Nanobody replacements against chorismate mutase

Chorismate mutase target: MMQEKILSELAYLRQSIDNFDITLIHILAERFRCTQAIGRLKARYNLPAVDPLREQYQIKRLRKLAIDTHFDPDFAEKFLKFIIKEVVHQHEVIAEKQKIKKENLNESQN

Starting nanobody, numbered sequentially rather than by an antibody scheme: QVQLVESGGGLVQVGGSLRLSCVVSGSISSRYDMGWYRQAPGKRREMVADIDPDGETVYAGSVKGRFTISRDNAKKTSYLQMNNVKPEDTGVYYCRLLGFLLYWGQGTQVTVSS

This is the structural model for those sequences.
Amino acid sequence: MMQEKILSELAYLRQSIDNFDITLIHILAERFRCTQAIGRLKARYNLPAVDPLREQYQIKRLRKLAIDTHFDPDFAEKFLKFIIKEVVHQHEVIAEKQKIKKENLNESQN
Amino acid sequence: QVQLVESGGGLVQVGGSLRLSCVVSGSISSRYDMGWYRQAPGKRREMVADIDPDGETVYAGSVKGRFTISRDNAKKTSYLQMNNVKPEDTGVYYCRLLGFLLYWGQGTQVTVSS
Repeated sequence: MMQEKILSELAYLRQSIDNFDITLIHILAERFRCTQAIGRLKARYNLPAVDPLREQYQIKRLRKLAIDTHFDPDFAEKFLKFIIKEVVHQHEVIAEKQKIKKENLNESQN
Repeated sequence: QVQLVESGGGLVQVGGSLRLSCVVSGSISSRYDMGWYRQAPGKRREMVADIDPDGETVYAGSVKGRFTISRDNAKKTSYLQMNNVKPEDTGVYYCRLLGFLLYWGQGTQVTVSS
């Protein structure tokens, strides 16, 4: 009885975590799709991959959201910085590819 | 999880040929680009070639006409055929995958000797 109740409660909580994980993965997938589209836009118009003012704004905004939801703002910032680091590296790869494409096009026009 | 394993590196004589392979293990849920980069001692890593999911390719000017990138989507493998190699091609060659996330291989050494 006691062990069965504990296992049942544990299973219920784990089901909730599994449901949250599904939502989290969907949100992250869409976020990366959007940031990759931004990376292509930046490369097309020769904009830098790093945007410190935008990053500072995103951090400030996310820390405020964390406070408002009783979540740890330091953890939220660490999480966002981890994502931004990945996004910036992707933007650098996309930008280098676009630069080489432009160089190849100029050579073919000669 | 997702891992990239390069193979085929080694010693090659000037003017010779070498074929590098990069095998992707793990599940990838998105369309992805494959690329090859190289790093010579004292220099930064540079893109050598890229191939998108539709087979469109990009080459650095220093290797255009000598190197060929290809991919086998069924085998989740990218190839870099290096022909007419030069001493300047010496370096560590890295495979790179860009899907939703960016992945790098461990690198394979290519040494061009006279």

All structures here are computed, so every effect on binding is a prediction rather than a measurement.

1. After V58A, predicted affinity decreases relative to the starting design. The binder's V58, in CDR2, rests against target residues K97, I100 and K101. Valine's branched side chain suits an isoleucine and the hydrocarbon stems of lysines, and alanine probably leaves that patch poorly covered. The candidate cannot be placed reliably on the target, so this explanation rests on the old contacts. V58 stays.

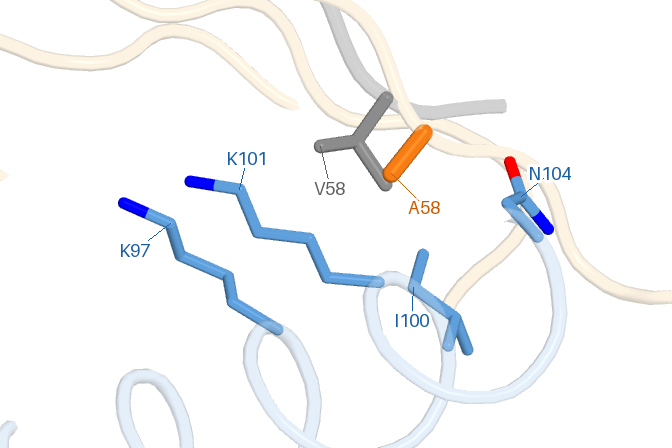
V58A beside target K97, I100, K101 and N104, with the old side chain in gray, the new one in orange and target residues in blue. Each close-up shows one of several predicted models, with close polar atoms joined by dashes; some don't hold up in repeat predictions, and the text doesn't count them.

2. L102F, compared with the best design so far, is predicted to reduce affinity. In CDR3, L102 lies against the target's H89, Q90 and V93 while its backbone hydrogen bonds to target E86. Phenylalanine is also hydrophobic, but its ring is larger and flat. The candidate's position is uncertain, though a reasonable guess is that this site cares about shape as well as hydrophobicity.

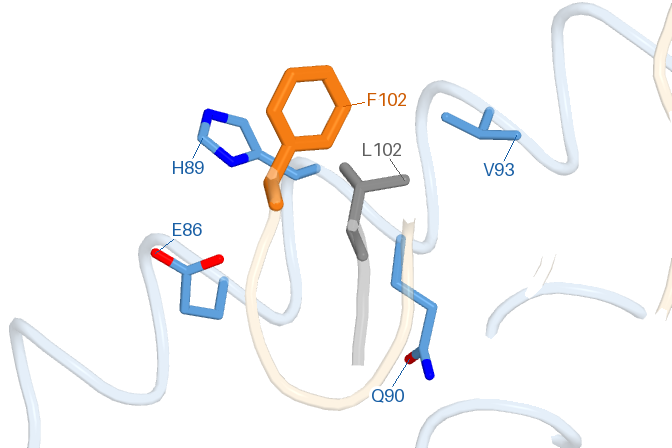
L102F with target E86, H89, Q90 and V93.

3. With F100L, the binder's modelled grip on the target tightens greatly. The original CDR3 phenylalanine leans on target R33 and makes backbone hydrogen bonds to target Q36 and Q90. Leucine keeps all of this and also meets A29 and F32 on the same helix as R33. The smaller, more flexible side chain may settle more comfortably into this largely nonpolar patch. F100L is carried forward into the new best design so far.

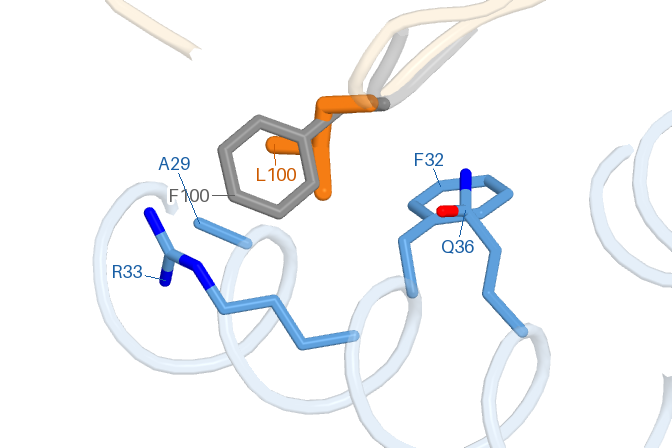
F100L with target A29, F32, R33 and Q36.

4. Introducing L98P, L100N and L101F together is expected to lower affinity sharply. These CDR3 leucines cover much of the site: L98 touches target Q90 and I94, L100 touches A29, F32 and R33, and L101 touches F32 and E86. Proline restricts the backbone, asparagine brings a polar group to a nonpolar patch, and phenylalanine adds bulk. Any could be responsible, and no dependable binding arrangement emerges to separate them.

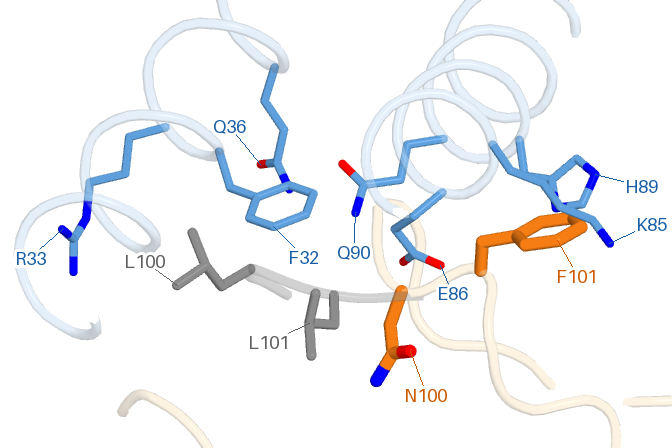
L100N and L101F, laid onto the earlier design's pose, near target F32, R33, Q36, E86 and Q90.

5. Versus the best design so far, the L98Y candidate is probably a much weaker binder. The binder's L98 sits against target Q90 and I94, where leucine offers a compact hydrophobic surface. Tyrosine needs more room and carries a hydroxyl that needs water or a bonding partner. The model leaves the new contacts unresolved, but since this is the only replacement, a poor fit at position 98 is the likely cause.

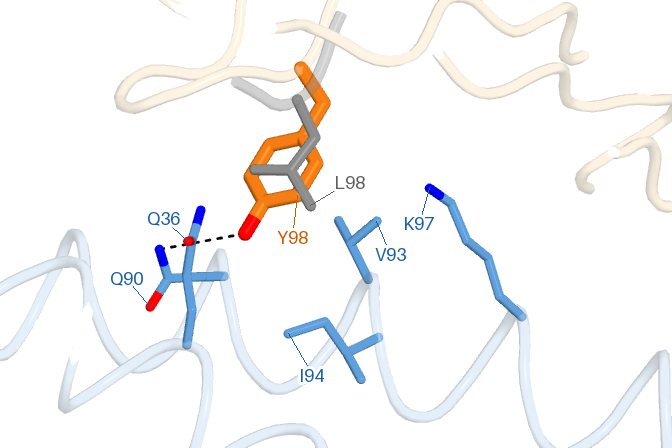
L98Y among target Q36, Q90, V93, I94 and K97.

6. Computed affinity after V58T, G99T and L102K stands far below that of the best design so far. Threonine keeps valine's branching at 58 but puts a hydroxyl near target I100. At 99 it may constrain a CDR3 backbone that hydrogen bonds to target Q36, and lysine at 102 brings a charge to where leucine met target V93. With no trustworthy model of the complex, the loss belongs to the set as a whole.

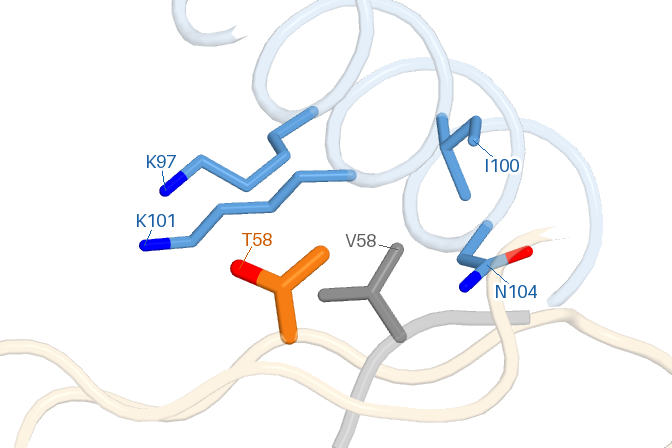
V58T with target K97, I100, K101 and N104.

7. Following D50N, predicted affinity falls steeply. The binder's D50, in CDR2, forms a salt bridge with target K97. Asparagine is almost the same size and still touches the lysine, but it is neutral, so the bridge disappears. The binder's V58 also loses touch with K97. Because the shape changes so little, this is good evidence that the negative charge is what matters here.

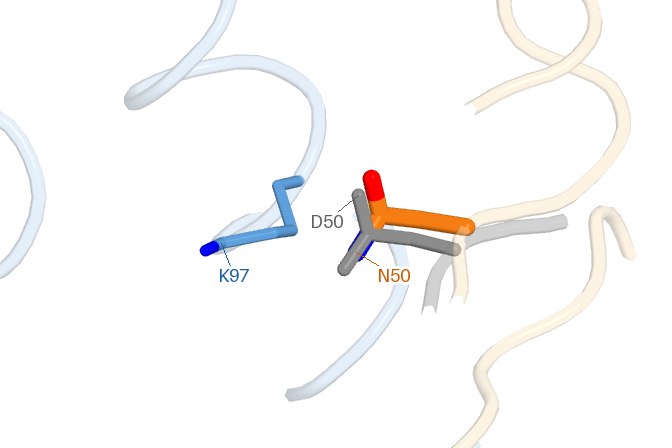
D50N beside target K97.

8. Y59W, G99D and L100F together are predicted to reduce affinity. The contacts look harmless. W59 in CDR2 keeps the backbone hydrogen bond to target N104 and adds some packing there, D99 keeps the bond to target Q36, and the binder's K64 gains a salt bridge with target E107, although its V58 parts from target K97. F100 even touches the same residues as leucine did. Undoing the helpful F100L is a natural suspect, but the contacts don't establish it.

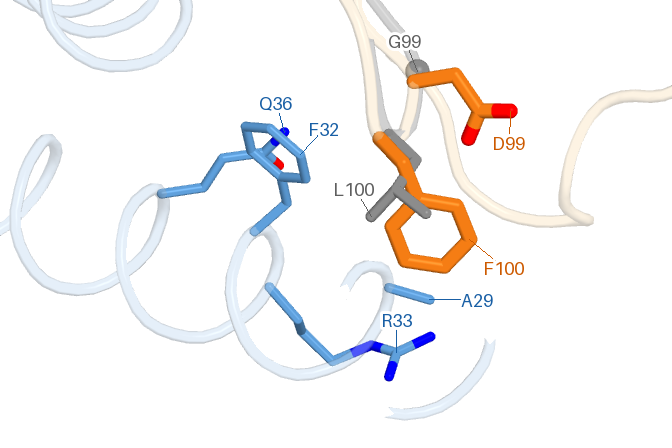
L100F and G99D with target A29, F32, R33 and Q36.

9. With V58L, L101R and L102P, the computed grip loosens a great deal. L58 keeps valine's contacts, while R101 trades target F32 for a salt bridge with target E86. Proline has no backbone NH to donate, and position 102 loses its hydrogen bond to E86 along with its contact to target Q90. The binder's L98 shifts from target Q90 and I94 to V93, and its L100 leaves target A29. This suggests a displaced CDR3, though no replacement is isolated.

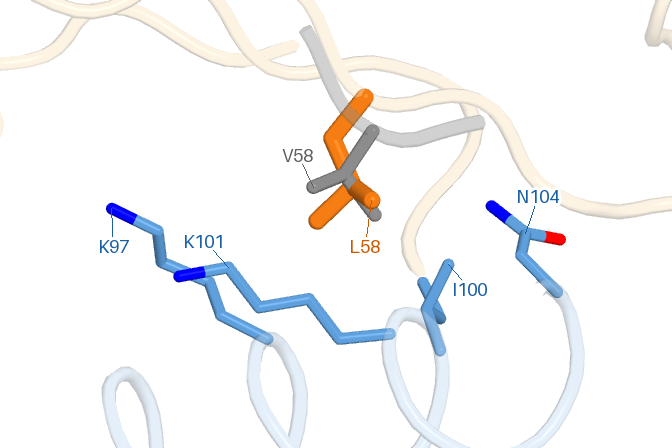
V58L with target K97, I100, K101 and N104.

10. Introducing D50Q is expected to cut affinity heavily. Glutamine is neutral and longer than aspartate, so it cannot reproduce the salt bridge to target K97, and the candidate has no well-defined placement. Together with D50N, this suggests that a polar amide of either length is a poor substitute for the charge.

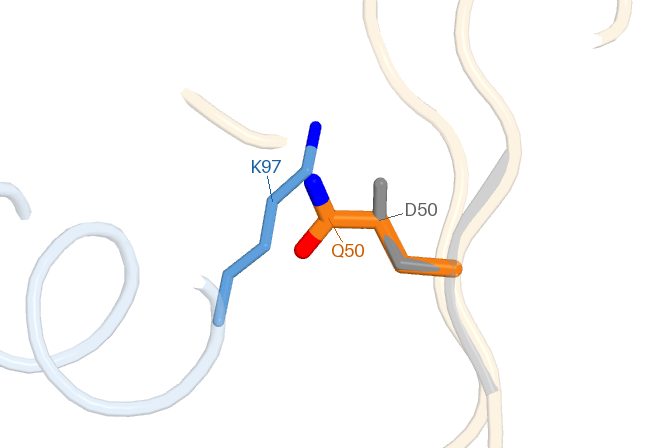
D50Q, laid onto the earlier design's pose, beside target K97.

11. The candidate with D33T, L98R and L102A is probably a far weaker binder than the best design so far. The binder's D33, in CDR1, also forms a salt bridge with target K97, which threonine cannot do. Arginine at 98 brings a long, charged side chain to target I94, and alanine at 102 offers little to cover target H89, Q90 and V93. Each is a plausible liability, but the complex is too uncertain to apportion the loss.

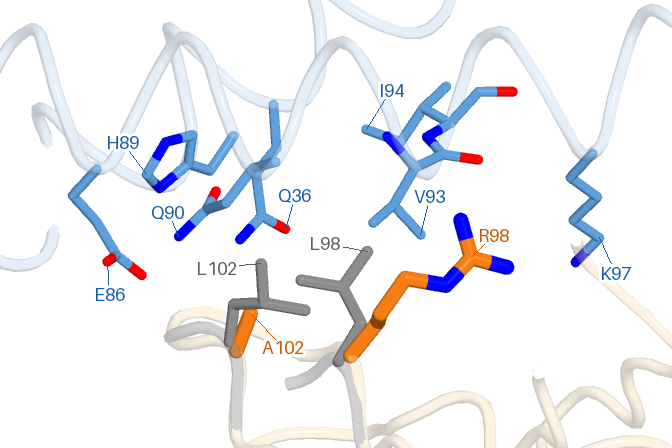
L98R and L102A, laid onto the earlier design's pose, near target E86, H89, Q90, V93 and I94.

12. Predicted affinity after Y59K, R96Y and G99D stands above that of the best design so far. K59 and D99 retain the backbone hydrogen bonds to target N104 and Q36, and Y96 in CDR3 touches target V93 as arginine did. The new contacts come from the binder's framework, where Y37 now meets target V93 and E96 and hydrogen bonds to E96. Tyrosine at 96 may suit the valine better and help seat this face, but none of the replacements can be credited alone. All three are carried forward.

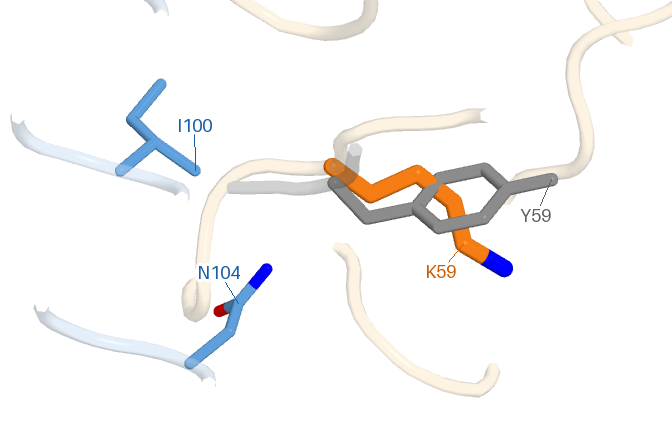
Y59K with target I100 and N104.

13. Following L102W, modelled affinity drops sharply relative to the new best design so far. Tryptophan keeps the backbone hydrogen bond to target E86 and still touches H89 and V93, but it loses Q90. The binder's framework W104 also comes away from target V93. The large ring probably disturbs the fit around it, which agrees with the milder predicted loss for phenylalanine.

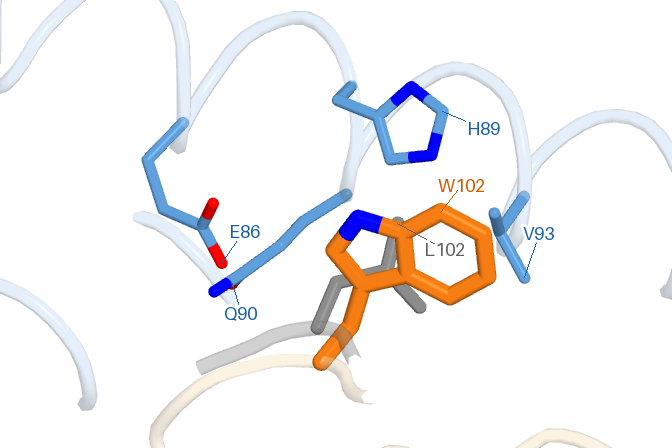
L102W with target E86, H89, Q90 and V93.

14. Y96W is predicted to reduce affinity compared with the best design so far. Tryptophan touches target V93 just as tyrosine does, but the binder's framework M47 no longer reaches that valine. Several binder side chains crowd around V93, so enlarging one may come at a neighbor's expense. Y96 stays.

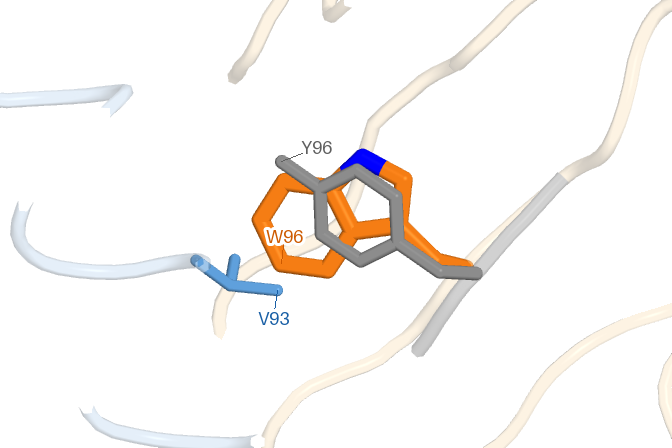
Y96W beside target V93.

15. With L98Y, L101N and L102D, the expected grip becomes much looser. L98Y has already fared badly alone, and here the leucines against target F32 and V93 turn polar as well. Aspartate at 102 would also sit near target E86, where like charges could repel. These remain inferences, because the model cannot say reliably how this candidate meets the target.

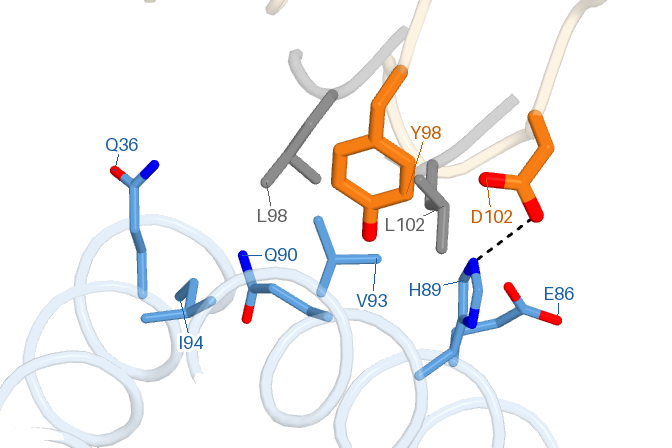
L98Y and L102D near target Q36, E86, H89, Q90, V93 and I94.

16. Introducing L101R on its own lowers predicted affinity. Leucine touches both F32 and E86 of the target. Arginine gains a salt bridge with E86 but gives up F32, as it did in candidate 9, and the binder's M47 loses target V93. The likely lesson is that the new ion pair, which must compete with water, does not repay the lost hydrophobic contact.

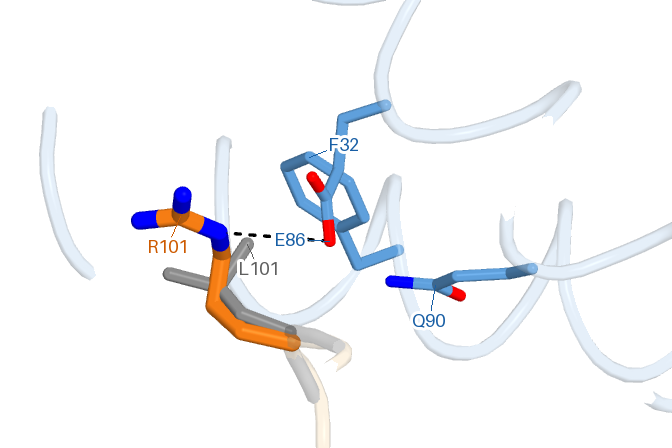
L101R with target F32, E86 and Q90.

17. Versus the best design so far, the K59H, Y96W and L100V candidate is probably the weaker binder. H59 preserves the backbone hydrogen bond to target N104, and W96 still meets target V93. The shorter V100 keeps target A29, F32 and its backbone bonds, but no longer reaches target R33. Since Y96W was already unfavorable alone, this says little about the cost of valine or histidine.

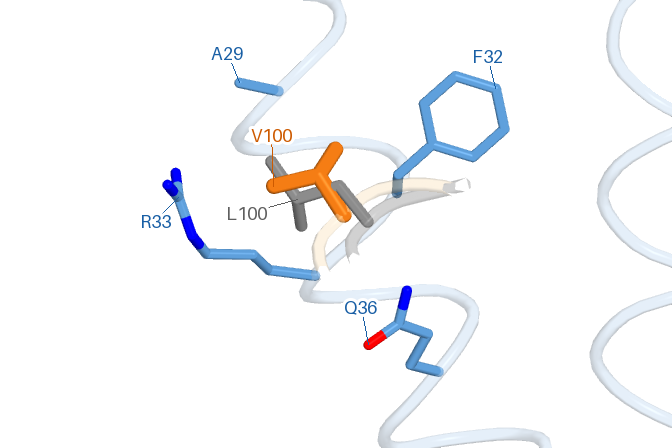
L100V with target A29, F32, R33 and Q36.

18. Computed affinity after D52W, L101I and L102E stands far below that of the best design so far. The binder's D52, in CDR2, only grazes target K97, and tryptophan replaces its charge with considerable bulk. Isoleucine moves the branch point of the side chain facing target F32, while glutamate at 102 brings a negative charge near target E86. The candidate's placement is unreliable, and the individual effects cannot be separated.

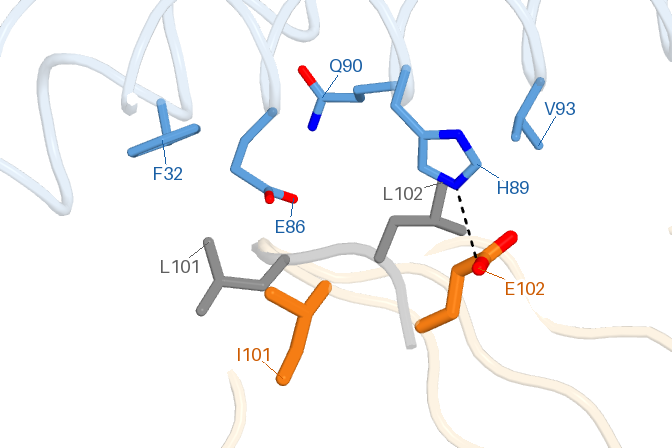
L102E and L101I with target F32, E86, H89, Q90 and V93.

The best design overall is candidate 12, which differs from the start by Y59K, R96Y, G99D and F100L. It is predicted to bind much more strongly than the starting nanobody, and its interface is modelled with confidence.

Final sequence: QVQLVESGGGLVQVGGSLRLSCVVSGSISSRYDMGWYRQAPGKRREMVADIDPDGETVKAGSVKGRFTISRDNAKKTSYLQMNNVKPEDTGVYYCYLLDLLLYWGQGTQVTVSS

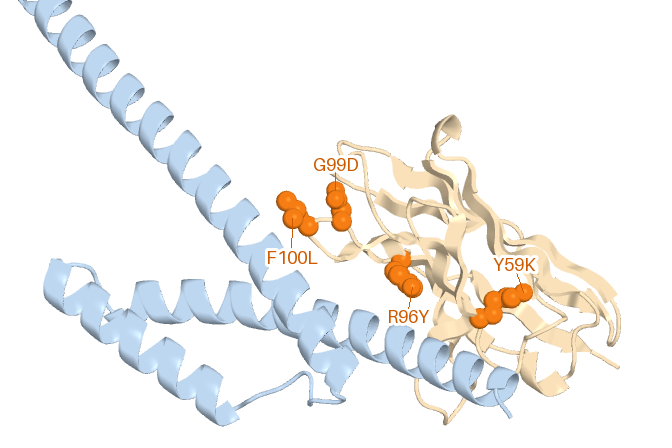
The whole final complex, with the target in pale blue, the binder in pale orange and the side chains that differ from the start as orange spheres.

For this target, the predictions favor a CDR3 with leucines at 98, 100, 101 and 102. These cover A29, F32 and R33 on one target helix and the face from E86 to I94 on another, while the loop's backbone hydrogen bonds to target Q36, E86 and Q90. Leucine does better than the aromatic residues tried alone at 98, 100 and 102, and better than arginine at 101. Proline at 102 is best avoided because it cannot keep the backbone bond.

The predictions also favor negative charge beside target K97. The evidence is direct for the binder's D50, while D33 makes a similar bridge but was only replaced in combination. Valine at 58 is preferred to alanine against target I100 and K101. Around target V93, tyrosine at 96 is preferred to tryptophan and works alongside the framework's Y37, M47 and W104, with Y37 and M47 also hydrogen bonding to target E96. Positions 59 and 99 bond through their backbones, and K59 and D99 are supported only as a set with Y96. The main things to avoid are neutralizing D50, enlarging the CDR3 leucines, and giving up hydrophobic contact for a new salt bridge.